A binder at this site has to cover exposed hydrophobic side chains while accommodating the acidic and basic groups scattered among them, across a surface made mostly of strands and loops. The target is the toxin component of an Agrobacterium toxin-antitoxin system.

Target sequence: MTWKIEYHSDFRTKVADIDPSLRHRIRSFLHEQVAALDDPRKIGANLGNYWRYWESGLRFICDIQDQKRSILVIEIGHLPKKSIAEP

Starting minibinder, 94 residues: SSELTVSSNGIEFVIVRREDADFYKFVVLEGGEFVFDVQRSKRTGRYYQRFKGLRAPPVNFNDSDDALDYAQFLVWHPEFREQRIRRARRAEAQ

Here is the predicted structure of the unmutated complex.
Amino acid sequence: MTWKIEYHSDFRTKVADIDPSLRHRIRSFLHEQVAALDDPRKIGANLGNYWRYWESGLRFICDIQDQKRSILVIEIGHLPKKSIAEP
Amino acid sequence: SSELTVSSNGIEFVIVRREDADFYKFVVLEGGEFVFDVQRSKRTGRYYQRFKGLRAPPVNFNDSDDALDYAQFLVWHPEFREQRIRRARRAEAQ
């Protein structure tokens, strides 16, 4: 049984406006890889109370909702950046 | 550089690495004013988050790079920052 992919309301119009080939890769990764796992956390990194994924230079931040068996995608973007030097 | 500048909706934030006797910290500032931090206990390695006058429930990270990523996420998404504050206030009231 697969997980349902949902997009946070703030990002639904952004997903619709993304370049079609990039949108296809996003959908493919989320629907065919992440949602197909028994435990989607297996290929993600815990980011506080959220989960972060990397694919093809894209960073995804998701809320995994076990009771609904859904994955809410909060952010999709390019890899940001830098560490801060330790003292 | 010992700090990272992050812009969100035209507002500039600065994330700096700090520490005290008990914690390593990423401190988020807006115009020099404290907004929140993410702290790692030197004794236990556990991560905590603090807002002005308020400590949130513990959070999990694999390492400090992920803690920094989380801080940046909260700068970019004020509504999730407000969620953390609401949760922390409920926990404090109990």

All complexes described here are modelled, and the outcomes drawn from them are predictions, not measurements. Each mutant carries one substitution in the baseline, the best binder so far, and replaces that baseline only if it ranks higher.

## Mutant 1: Leu68→Lys

Leu68, in the binder's first helix, rests against target Ser83 and Ile84. The model indicates that Leu68→Lys weakens the interface. The lysine cannot be placed with confidence, but a likely cost is the exchange of a hydrophobic partner of Ile84 for a charged one.

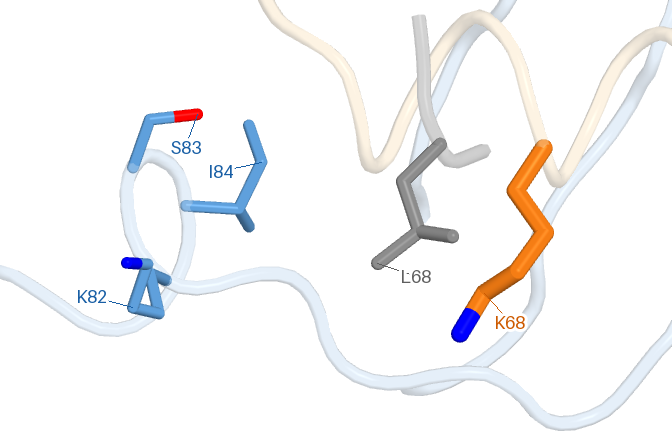
Leu68→Lys beside target Lys82, Ser83 and Ile84, with the old side chain gray, the new one orange and target residues blue. In every panel, a dashed line is a polar contact in that particular model; only those that persist from model to model count as bonds in the text.

## Mutant 2: Glu79→Gln

Glu79, in the binder's second helix, hydrogen-bonds to target His8 and lies near the similarly charged target Asp10. Applied to this binder, Glu79→Gln yields predicted binding equivalent to the baseline's. Glutamine only grazes His8, so relief from repulsion may be offset by the lost hydrogen bond. Glu79 stays.

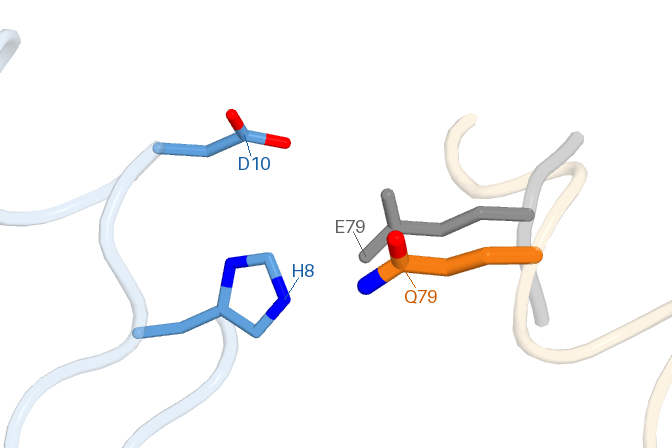
Glu79→Gln with target His8 and Asp10.

## Mutant 3: Trp76→Arg

Trp76, in the binder's first helix, lies against target Pro80. The binder with Trp76→Arg is predicted to be a far stronger hit and becomes the baseline. Arginine forms a salt bridge with target Glu75, which binder Phe73 now also touches. This charge pairing apparently outweighs the nearness of target Arg59, the lost proline contact and the loss of binder Gln83's hydrogen bond to target Tyr50.

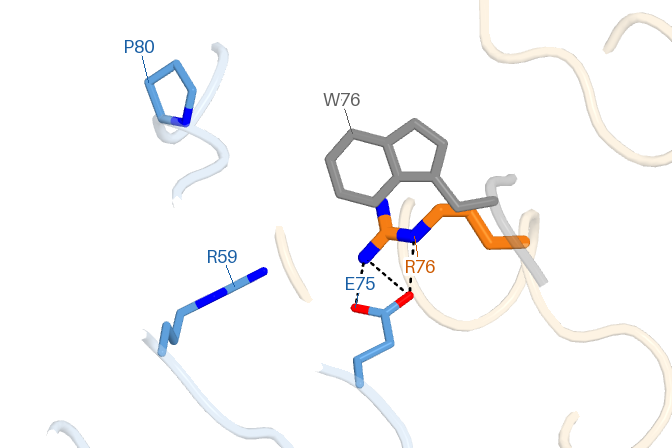
Trp76→Arg with target Arg59, Glu75 and Pro80.

## Mutant 4: Phe61→Leu

Phe61, in a binder loop, contacts target Leu47 and Gly48. With Phe61→Leu, the binder is expected to bind more avidly, and the substitution is carried forward. Leucine keeps only the Leu47 contact, while binder Asn60 and Asn62 gain hydrogen bonds to target Asn46. The smaller hydrophobe may let the loop settle more favorably, although some contacts disappear, including the bond from binder Tyr70 to target Asn49.

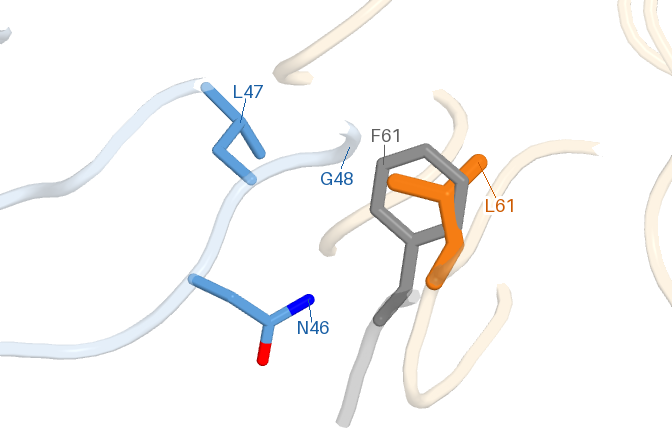
Phe61→Leu with target Asn46, Leu47 and Gly48.

## Mutant 5: Leu61→Asn

The binder's new Leu61 sits against target Leu47. Following Leu61→Asn, predicted binding is greatly reduced. Asparagine leaves Leu47 and scarcely reaches target Asn46, and the backbone hydrogen bond between binder Asn60 and target Gly48 is lost. Because leucine and asparagine are similar in size, the result suggests that this position needs hydrophobic character.

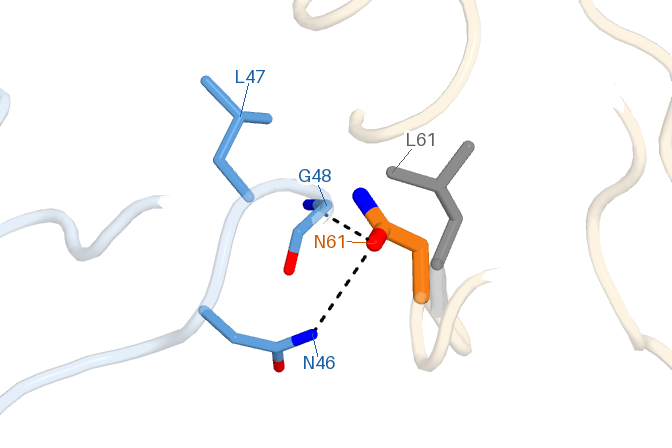
Leu61→Asn with target Asn46, Leu47 and Gly48.

## Mutant 6: Asp69→Glu

Asp69, in the binder's first helix, touches target Leu47 and forms salt bridges with target Arg52 and Arg59. Once Asp69→Glu is made, the binder is predicted to grip about as tightly as the baseline does. Glutamate preserves these interactions, suggesting that the extra methylene is tolerated when the charge remains. Asp69 is retained.

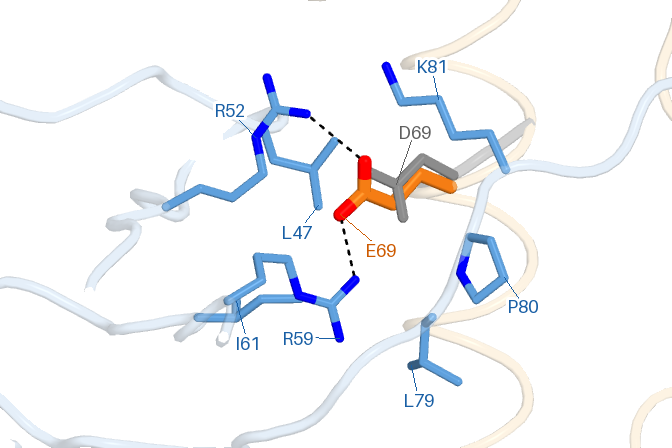
Asp69→Glu among target residues including Leu47, Arg52 and Arg59.

## Mutant 7: Arg84→Tyr

Arg84, in the binder's second helix, makes only glancing contact with target Asn49. According to the model, Arg84→Tyr weakens the interface. Tyrosine engages Asn49 no better, and binder Asn62 loses its hydrogen bond to target Asn46. The ring seems to add nothing useful, though its own contacts do not explain the decline.

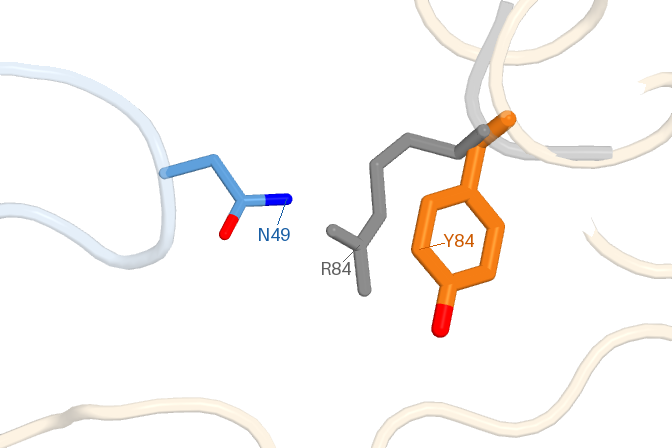
Arg84→Tyr with target Asn49.

## Mutant 8: Gln72→Ile

Gln72, in the binder's first helix, just brushes target Pro80. Gln72→Ile yields a much looser binder in the prediction. Isoleucine has the same marginal contact, but binder Asn60 and Asn62 lose their bonds to target Asn46, and binder Arg76 approaches the positively charged target Lys14. A β-branched residue may disturb the helix or its seating; the local contact alone cannot account for so large an effect.

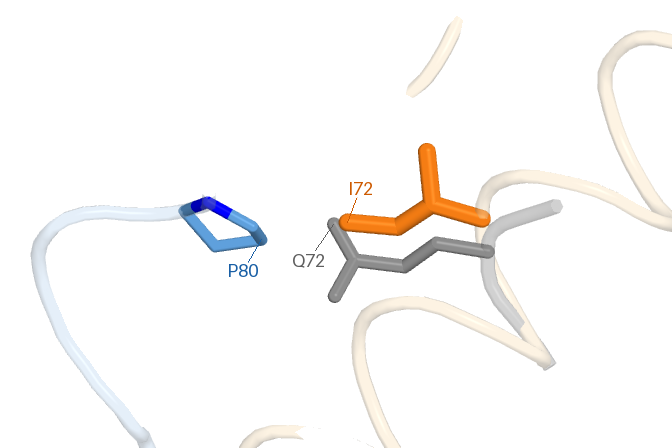
Gln72→Ile with target Pro80.

## Mutant 9: Glu30→Gln

Glu30, in the binder's third strand, has no persistent contact with the target. The binder with Glu30→Gln is computed to be a hit comparable to the baseline. Glutamine likewise finds no partner, so the charge here probably matters little to the interface. The baseline is unchanged.

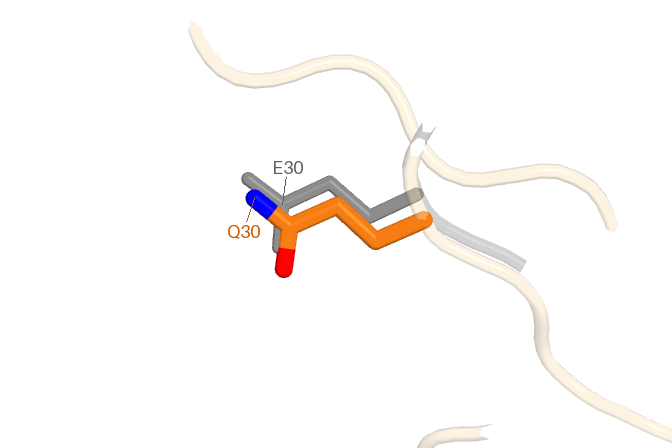
Glu30→Gln, with no target residue near enough to be drawn.

## Mutant 10: Arg17→Phe

Arg17, in the binder's second strand, lies against target Ile84 and Glu86, hydrogen-bonding to the backbone of the former and forming a salt bridge with the latter. With Arg17→Phe, the modelled binder may well bind just as before. Phenylalanine meets target Glu86 and Pro87, while binder Ile15 and Phe26 lose contact with Ile84. The ring's packing may compensate for these losses and the missing polar bonds. Arg17 is kept.

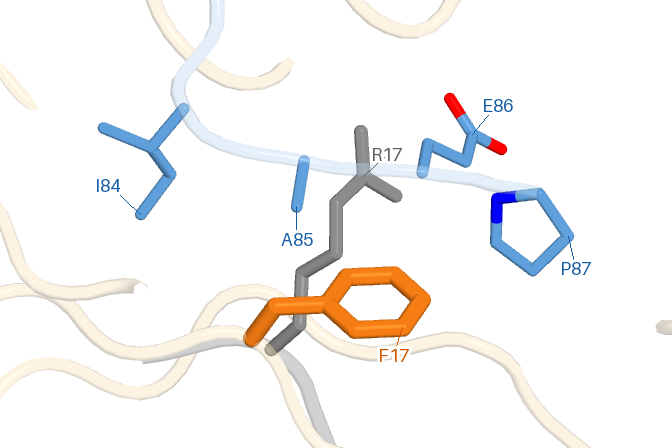
Arg17→Phe with target Ile84, Ala85, Glu86 and Pro87.

## Mutant 11: Leu4→Ile

Leu4, in the binder's first strand, contacts target Lys82 and Ile84. Following Leu4→Ile, predicted binding is essentially unaltered. Isoleucine keeps Ile84 and trades Lys82 for target Lys81, while binder Arg17 loses its bond to the Ile84 backbone. Either aliphatic isomer appears adequate, and Leu4 remains.

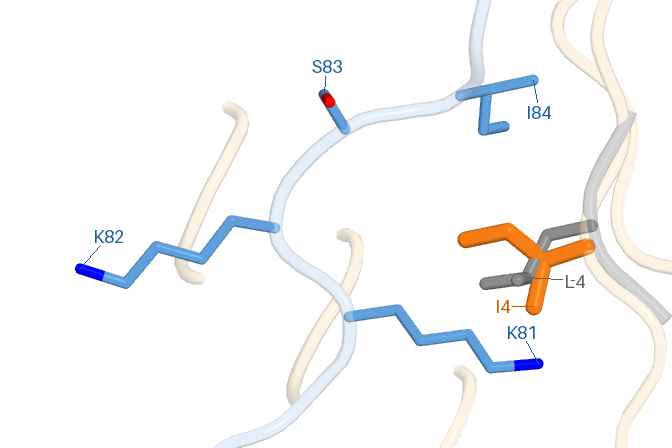
Leu4→Ile with target Lys81, Lys82, Ser83 and Ile84.

## Mutant 12: Asn60→Glu

The binder loop residue Asn60 uses its backbone to hydrogen-bond with target Asn46 and Gly48. Once Asn60→Glu is made, the binder is expected to grip far more loosely than the baseline does. Both bonds persist, so the contacts leave the result unexplained. Asparagine readily adopts backbone conformations that most residues disfavor, and the loop may depend on this.

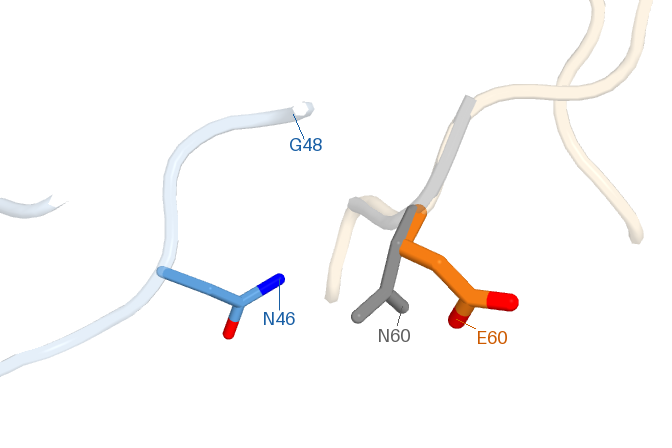
Asn60→Glu with target Asn46 and Gly48.

## Mutant 13: Asn60→Ser

Asn60→Ser places a small, neutral side chain at the same binder position, whose backbone bonds to target Asn46 and Gly48. This binder is predicted to be a far weaker hit than the baseline. Serine still bonds to both residues, although binder Asn62 loses its link to Asn46. Charge or bulk cannot explain both substitutions here, which supports a conformational role for asparagine.

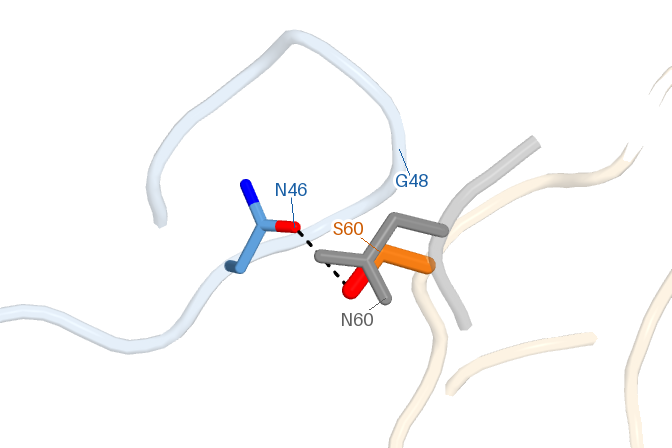
Asn60→Ser with target Asn46 and Gly48.

## Mutant 14: Arg84→Glu

Binder Arg84 only skims target Asn49, and Arg84→Glu reverses its charge. The model says that this strengthens the interface, making the mutant the new baseline. Glutamate hydrogen-bonds to target Asn49 and Tyr50 and lies against the tyrosine. Nearby, binder Gln83 gains a bond to target Asp63, and binder Arg87 reaches Asn49. A carboxylate probably suits this spot because both target side chains can donate hydrogen bonds.

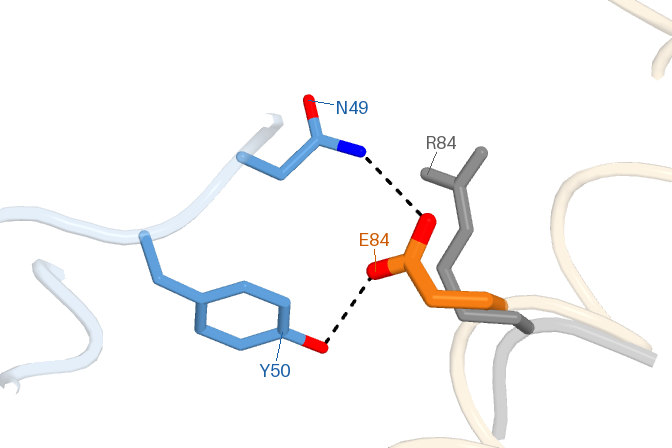
Arg84→Glu with target Asn49 and Tyr50.

## Mutant 15: Glu84→Thr

Binder Glu84 now engages both target Asn49 and Tyr50. Applied to this baseline, Glu84→Thr is predicted to yield a looser binder. Threonine retains only the hydrogen bond to Tyr50, and binder bonds to target Asn46 and Ala85 are lost elsewhere. The shorter side chain seems unable to span both partners.

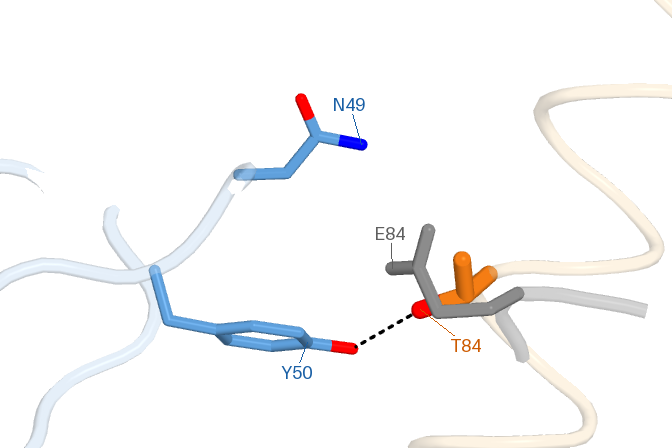
Glu84→Thr with target Asn49 and Tyr50.

## Mutant 16: Leu61→Tyr

Leu61 holds the binder loop against target Leu47. The binder with Leu61→Tyr is computed to be a weaker hit than the baseline. Tyrosine touches target Leu47 and Gly48, as phenylalanine does in the starting design, but the bond from the binder's Asn60 backbone to target Asn46 is lost, along with bonds to target Ile84 and Ala85. Both aromatics rank below leucine, suggesting that a ring broadens packing at the expense of loop hydrogen bonding.

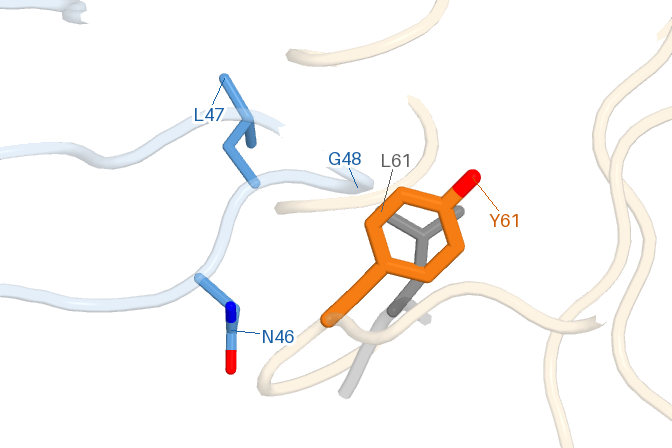
Leu61→Tyr with target Asn46, Leu47 and Gly48.

## What the predictions favor

The best design carries Phe61→Leu/Trp76→Arg/Arg84→Glu. It ranks far above the start, and its interface is predicted with confidence.

Final sequence: SSELTVSSNGIEFVIVRREDADFYKFVVLEGGEFVFDVQRSKRTGRYYQRFKGLRAPPVNLNDSDDALDYAQFLVRHPEFREQEIRRARRAEAQ

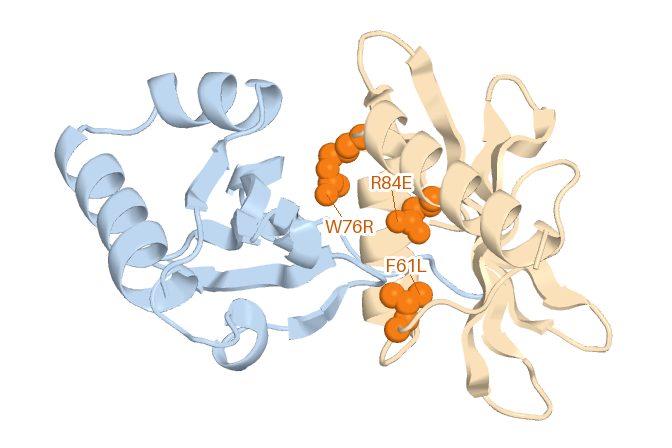
The final complex, with the target pale blue, the binder pale orange and side chains that differ from the start as orange spheres.

The predictions favor charged side chains matched to their local partners: binder Arg76 for target Glu75, aspartate or glutamate at binder position 69 for target Arg52 and Arg59, and binder Glu84 for target Asn49 and Tyr50. In the binder loop facing target Asn46 to Gly48, they favor asparagine at 60 and a medium-sized aliphatic residue, leucine, at 61.

Hydrophobic cover completes the modelled interface. Binder Leu4, Ile15, Phe26 and Leu68 surround target Ile84, while binder Phe73 and Phe80 cover target Tyr50 and Ile74, although only positions 4 and 68 of this set are varied here.

The binder tolerates isoleucine at 4, phenylalanine at 17 and glutamine at 30 or 79 without predicted gain. The predictions argue against lysine at 68, aromatics at 61, and arginine, tyrosine or threonine at 84. They argue most strongly against glutamate or serine at 60, asparagine at 61, tryptophan at 76 and isoleucine at 72, where glutamine is preferred despite its slight contact with the target.